Mutations in a helical minibinder against a STAS/SEC14 domain protein

The target was a STAS/SEC14 domain-containing protein from Burkholderiales. Its binding site lay mainly on two helical stretches, where aromatic and aliphatic side chains sat among charged ones. All structures were predicted, and all outcomes were computed from them rather than measured.

Target sequence: MNEQVWVECVGDLIVARMRGTVSAQVLQDCQERVVTLARDSGRERVLYDALEMDPPSVDLTFEQRKLDAALGGLRLRRAIVVPNSRLAYLARLAFGEGEYRVFYSDMVAAVKWLSGSLPGV

Starting binder, 70 residues: SAFEEARKELKTLIDIAEEFVNTPVKKSFSKEEKKKIAKNFLEEFSEFDPSVPTEEDREKIEKALEKIVQ

Here is the predicted structure of the unmutated complex.
Amino acid sequence: MNEQVWVECVGDLIVARMRGTVSAQVLQDCQERVVTLARDSGRERVLYDALEMDPPSVDLTFEQRKLDAALGGLRLRRAIVVPNSRLAYLARLAFGEGEYRVFYSDMVAAVKWLSGSLPGV
Amino acid sequence: SAFEEARKELKTLIDIAEEFVNTPVKKSFSKEEKKKIAKNFLEEFSEFDPSVPTEEDREKIEKALEKIVQ
Repeated sequence: MNEQVWVECVGDLIVARMRGTVSAQVLQDCQERVVTLARDSGRERVLYDALEMDPPSVDLTFEQRKLDAALGGLRLRRAIVVPNSRLAYLARLAFGEGEYRVFYSDMVAAVKWLSGSLPGV
Repeated sequence: SAFEEARKELKTLIDIAEEFVNTPVKKSFSKEEKKKIAKNFLEEFSEFDPSVPTEEDREKIEKALEKIVQ
């Protein structure tokens, strides 16, 4: 198990946690594990916990954007929890399509949003 | 204050946009994708209250982003 990335099911959610300086290969591994769990379990709600993640380069952010675009027909609601404005902007670059929302250090709000049936406001 | 917070957010956006402008096109990051993202930055920049960006901010970052767009 990669200590920088931890992916598991927690209740109705897939939780993907990232720590430290994350490489492109680690991002790819994380995404593959999320997709596998979503496909195998039928879960459609993902919590990306980036609270302990070092700020990635813009280049690495574009790698995540490519991975996110490759989801194809797999429809996932994604909440991204970040510790600061830089990661918030980078998350919006990385997850620019589909249903997602960025939360500033507010894990409780992220979980509530994932659990709700809100129209995406 | 709300103005000071907005200036801080703008500075963060400008720093990221400058890094983006300097990120080269490559196999995993095409020229067409760079144009699309540059448009998104311009939209983000435009959502700030007009009093927050200085004219210098606009000249510096908007020109670079517009050049990428075409």

The binder's first helix lay against the target's Val58, Arg86, Tyr89 and Leu90, and its third against the target's Phe62, Arg65 and Leu93. Each design was compared with its parent, the best design up to then.

The first design carried Ile37Pro, replacing a third-helix side chain that rested on the target's Phe62 and Arg65. It ranked worse and could not be placed reliably on the target. Proline lacks a backbone amide hydrogen and probably disturbed the helix.

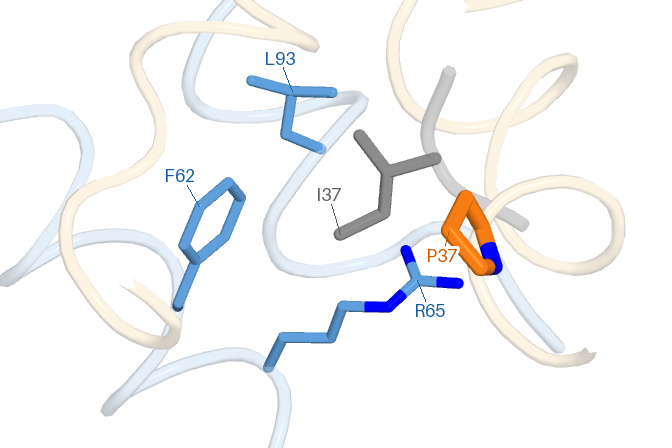
Ile37Pro overlaid on the parent's pose near target Phe62, Arg65 and Leu93, with the old side chain gray, the new one orange and target residues blue. These views use one predicted model apiece and draw its polar contacts as dashes; only those that persist from model to model count as bonds in the text.

Lys26Glu reversed a second-helix charge that paired with the target's Asp59. The predicted effect was neutral. Glu26 found no lasting partner, and the binder's Ser28 and Glu33 lost their links to the target's Glu63 and Arg65, so these polar contacts appeared dispensable.

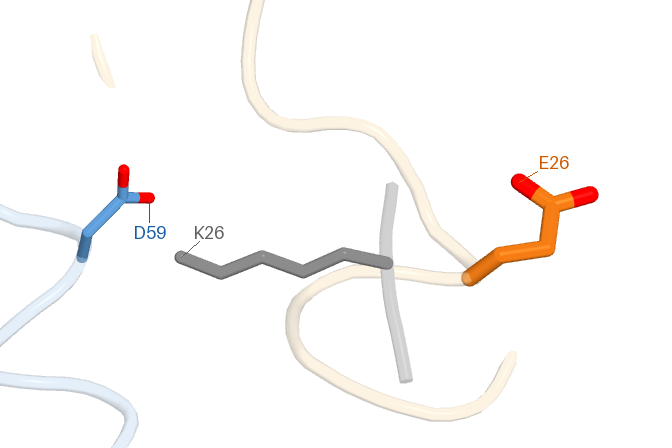
Lys26Glu with target Asp59.

Ile37Val shortened the side chain lying against the target's Phe62 and Arg65. The design ranked about level with the parent. Valine reached the same partners, suggesting that a slightly smaller branched hydrocarbon sufficed.

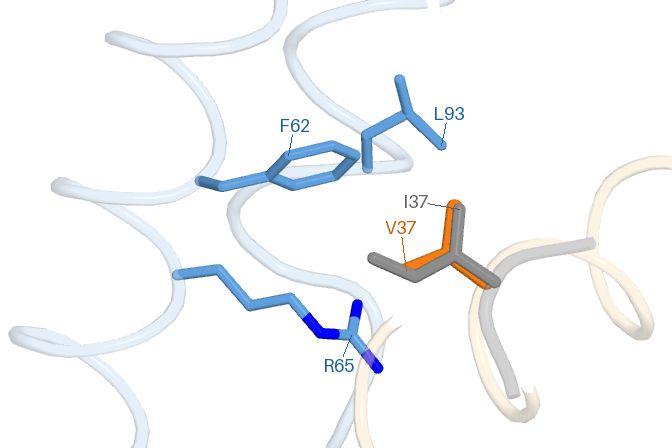
Ile37Val with target Phe62, Arg65 and Leu93.

Phe29Pro/Phe48Leu replaced two loop aromatics, one resting on the target's Phe62 and the other grazing its Tyr89. The ranking hardly moved. Pro29 still met Phe62, while Leu48 made no persistent contact and neighboring interactions shifted. Neither aromatic ring seemed essential in this parent.

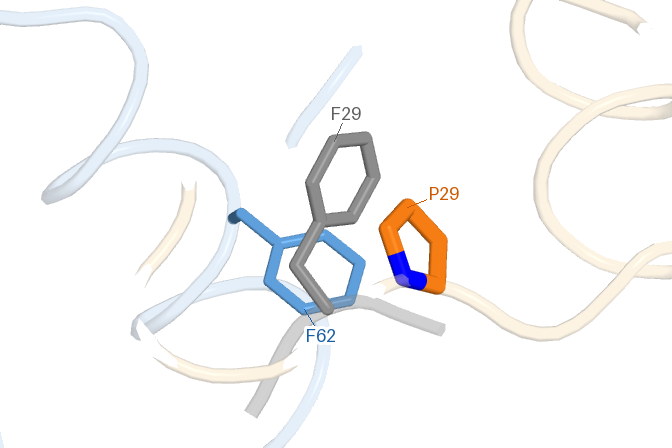
Phe29Pro with target Phe62.

Glu33Lys/Ile37Gly altered the third helix, where Glu33 formed a salt bridge with the target's Arg65 and Ile37 touched both that arginine and the target's Phe62. The predicted effect was negative, and the binding mode became uncertain. Charge repulsion, lost packing or glycine's flexibility could each have contributed.

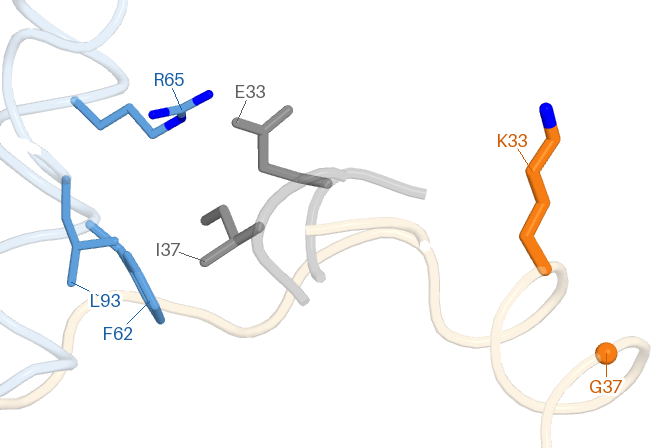
Glu33Lys/Ile37Gly overlaid on the parent's pose near target Phe62, Arg65 and Leu93.

Glu19Phe replaced a first-helix glutamate that touched the target's Val58, hydrogen-bonded to its backbone and formed a salt bridge with the target's Arg86. This design ranked worse, with no dependable placement. A phenyl ring could supply neither polar interaction, which was the likely cost.

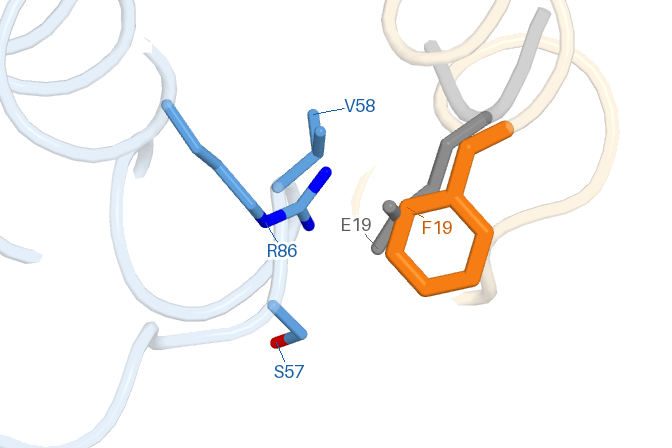
Glu19Phe overlaid on the parent's pose near target Ser57, Val58 and Arg86.

Arg58Lys exchanged basic residues in the binder's fourth helix, where the arginine had no regular contact with the target. The design ranked far better and became the parent. Lys58 also stayed clear of the target, but the binder's Glu9 now touched the target's Ser85 and Tyr89, hydrogen-bonding to the latter. The binder's Thr12 and Ile16 left Tyr89, and its Glu19 lost the backbone hydrogen bond. The first helix may have settled differently, but the contacts did not explain how this substitution produced so large a gain.

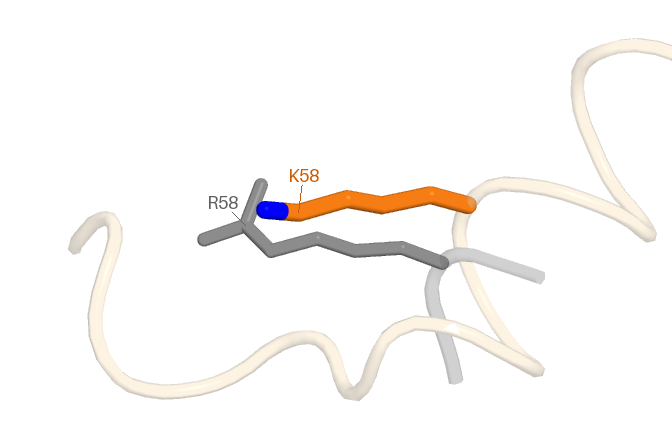
Arg58Lys, with no target residue near enough to be drawn.

Thr12Ile changed a first-helix residue that lay against the target's Arg86. The predicted effect was positive, and the mutation was kept. Ile12 retained that contact, and the binder's Glu9 gained a hydrogen bond to the target's Ser85. Isoleucine probably suited the hydrocarbon portion of the arginine better, and it also favors helices more than threonine does.

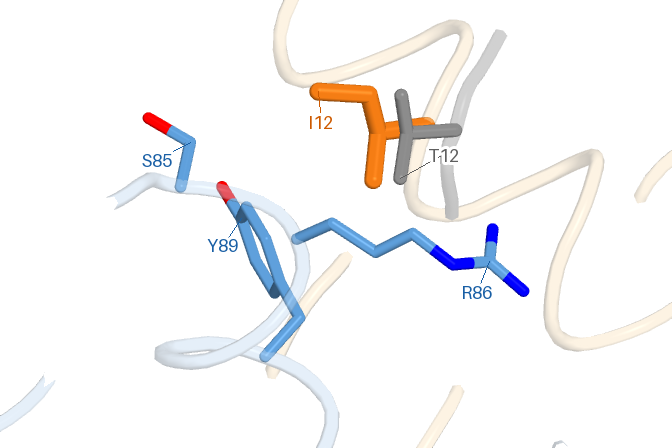
Thr12Ile with target Ser85, Arg86 and Tyr89.

Glu19Tyr removed the glutamate that still touched the target's Val58 and paired with its Arg86. The design ranked far worse and had no well-defined position on the target. As with phenylalanine, lost charge and added bulk were plausible causes, and the hydroxyl offered no apparent rescue.

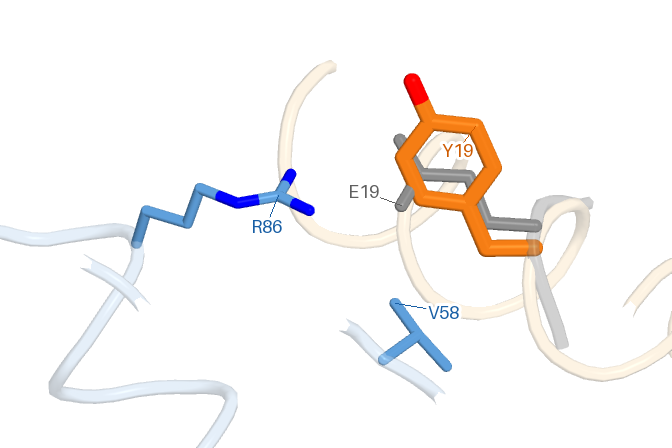
Glu19Tyr overlaid on the parent's pose near target Val58 and Arg86.

Pro24Arg/Lys36His changed a second-helix proline that brushed the target's Asp59 and a third-helix lysine at the fringe of its Arg65 and Glu97. The predicted effect was strongly negative, leaving the arrangement of the complex in doubt. Such light contacts did not account for the loss, although the proline may have helped shape the start of its helix.

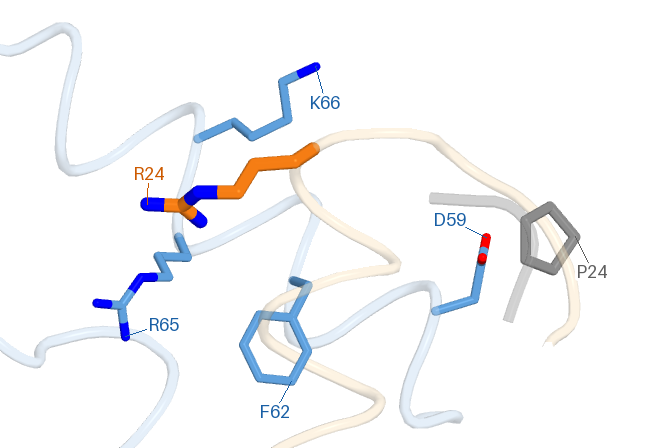
Pro24Arg overlaid on the parent's pose near target Asp59, Phe62, Arg65 and Lys66.

In Glu44Met/Lys67Glu, the third-helix glutamate had touched the target's Tyr89 and formed a salt bridge with its Arg92, while the fourth-helix lysine had no stable partner on the target. The design ranked better, and both mutations were carried forward. Met44 lay against Tyr89 and Arg92 and also reached the target's Leu93, while the binder's Glu47 took over the salt bridge. Glu67 remained outside the interface. Added hydrophobic contact with the charge pairing preserved was a plausible explanation, but the mutations were not tested separately.

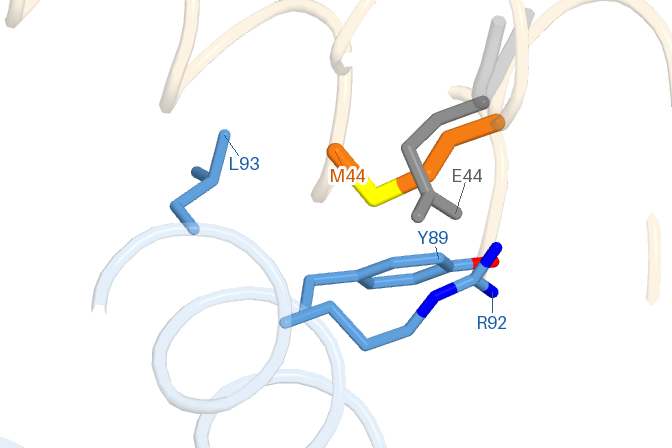
Glu44Met with target Tyr89, Arg92 and Leu93.

Ile16Met/Glu19Asp altered two first-helix residues, the isoleucine touching the target's Arg86 and Leu90, and the glutamate its Val58 and Arg86. It ranked far worse. Met16 traded Arg86 for the target's Tyr89, and Asp19 kept Val58 but formed no salt bridge. The binder's Val25 also lost contacts with the target's Asp59, Phe62 and Glu63. Aspartate may have been too short to reach the arginine, though the methionine could have shared responsibility.

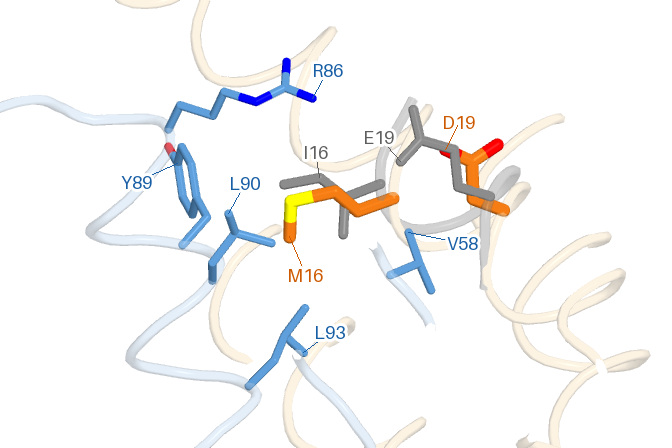
Ile16Met/Glu19Asp with target Val58, Arg86, Tyr89, Leu90 and Leu93.

Phe29Trp/Ile37Trp enlarged two residues that both lay against the target's Phe62 and Arg65, with Phe29 also reaching its Lys66. The predicted effect was negative. Trp29 lost Lys66, Trp37 met the target's Leu93 instead of its former partners, and the binder's Val25 and Ser28 lost hydrogen bonds to the target. Together, the indole rings probably crowded this patch.

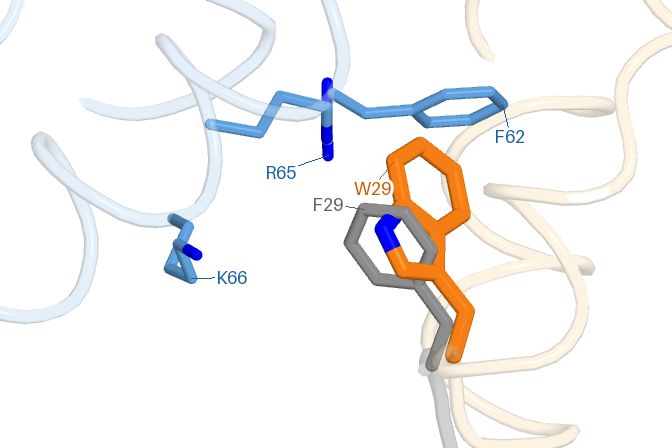
Phe29Trp with target Phe62, Arg65 and Lys66.

Glu9Ile/Ile12Tyr replaced the first-helix glutamate hydrogen-bonded to the target's Ser85 and Tyr89, along with the isoleucine beside its Arg86. The result ranked far worse, and no trustworthy complex emerged. Isoleucine could not make those hydrogen bonds, and tyrosine may have been too large; their shares of the loss were unknown.

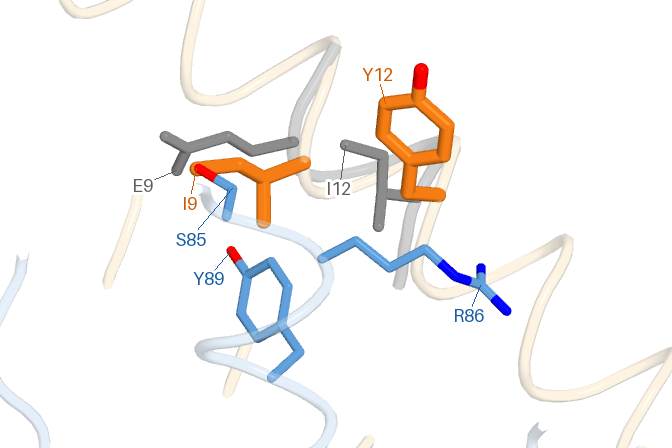
Glu9Ile/Ile12Tyr overlaid on the parent's pose near target Ser85, Arg86 and Tyr89.

Ile12Val/Glu47Met trimmed the residue against the target's Arg86 and removed the third-helix charge paired with its Arg92. This combination ranked worse. Val12 kept Arg86 and added the target's Tyr89, but Met47 made no sustained contact, and the binder's Phe41 left the target's Phe62. The missing salt bridge was a likely contributor, although the smaller valine could not be excluded.

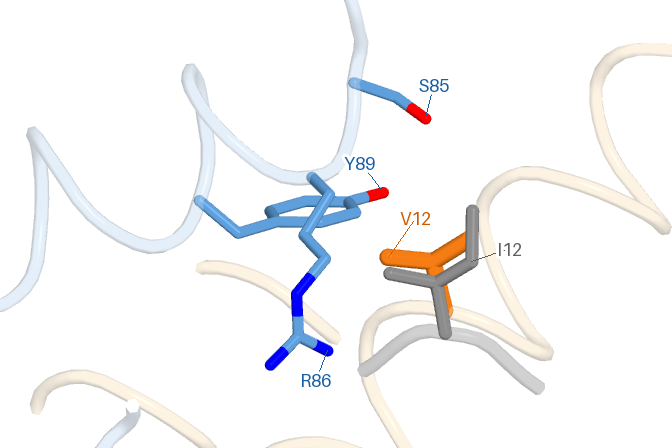
Ile12Val with target Ser85, Arg86 and Tyr89.

Val25Ala shrank a second-helix residue that touched the target's Asp59, Phe62 and Glu63 and hydrogen-bonded to Asp59 through its backbone. The predicted effect was negligible. Ala25 only skimmed Asp59, and the binder's Phe41 again left Phe62, suggesting that these contacts contributed little.

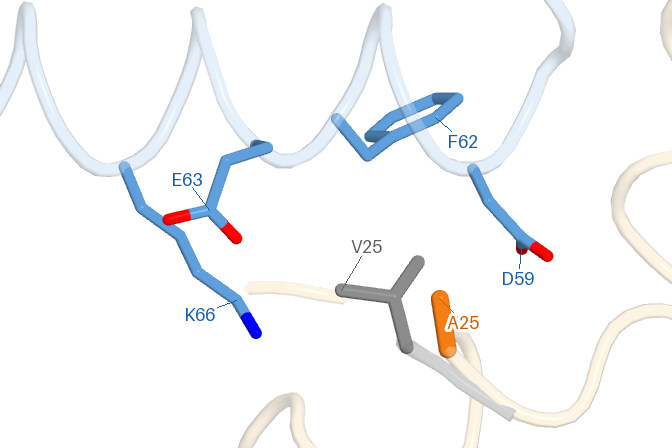
Val25Ala with target Asp59, Phe62, Glu63 and Lys66.

Glu9Ser/Met44Trp changed the glutamate bonded to the target's Ser85 and Tyr89 and the methionine covering its Tyr89, Arg92 and Leu93. The predicted effect was large and negative. Ser9 retained only the hydrogen bond to Ser85. Trp44 kept the methionine's partners, but the binder's Phe29 and Ile37 lost the target's Arg65, and its Phe41 lost the target's Phe62. Serine's short reach, displacement by the bulky tryptophan, or both may have been responsible.

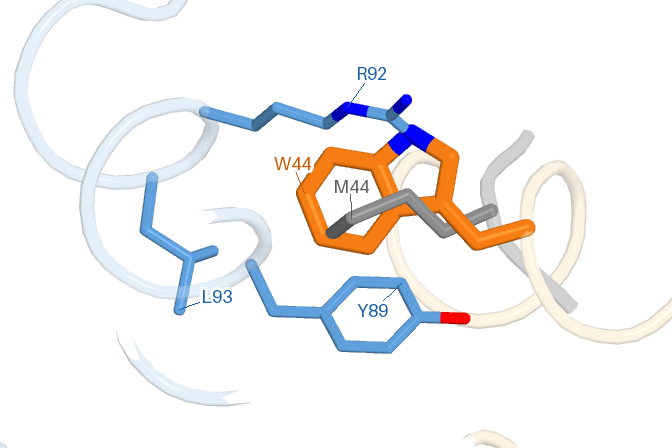
Met44Trp with target Tyr89, Arg92 and Leu93.

The best design overall was therefore Thr12Ile/Glu44Met/Arg58Lys/Lys67Glu. It ranked far better than the starting binder, and its interface was predicted with confidence.

Final sequence: SAFEEARKELKILIDIAEEFVNTPVKKSFSKEEKKKIAKNFLEMFSEFDPSVPTEEDKEKIEKALEEIVQ

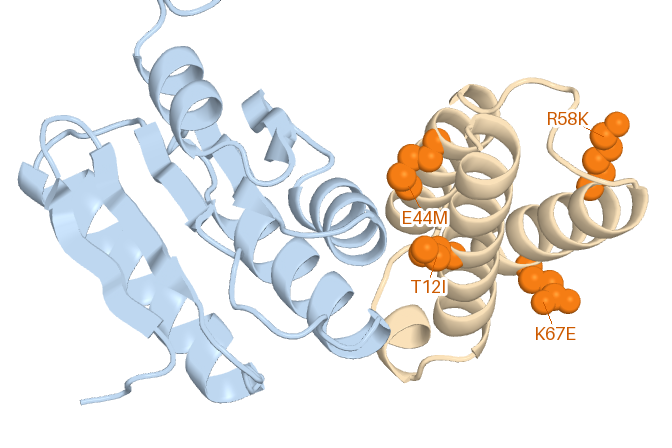
The final complex, with the target pale blue, the binder pale orange and side chains that differ from the start as orange spheres.

For this target, the predictions favored moderately sized hydrophobic side chains flanked by long acidic ones. The binder's Ile12, Leu13 and Ile16 covered the target's Arg86, Tyr89 and Leu90. Its Phe20, Phe29, Ile37 and Phe41 gathered around the target's Phe62, with valine tolerated at position 37, and its Met44 spanned the target's Tyr89, Arg92 and Leu93. Binder Glu19 paired with target Arg86, Glu47 with target Arg92, and Glu9 with the target's Ser85 and Tyr89. Support was firmest for Glu19, since the other two were changed only in double mutants. Lysine was preferred to arginine at binder position 58 for reasons that remained unclear, while positions 25 and 26 tolerated change.

The predictions disfavored aromatic rings at binder position 19 and proline at 37. With less certainty, because the mutations came in pairs, they also argued against shortening or neutralizing those glutamates, placing glycine at 37, combining Pro24Arg with Lys36His, or introducing large aromatic rings at 12, 29, 37 and 44.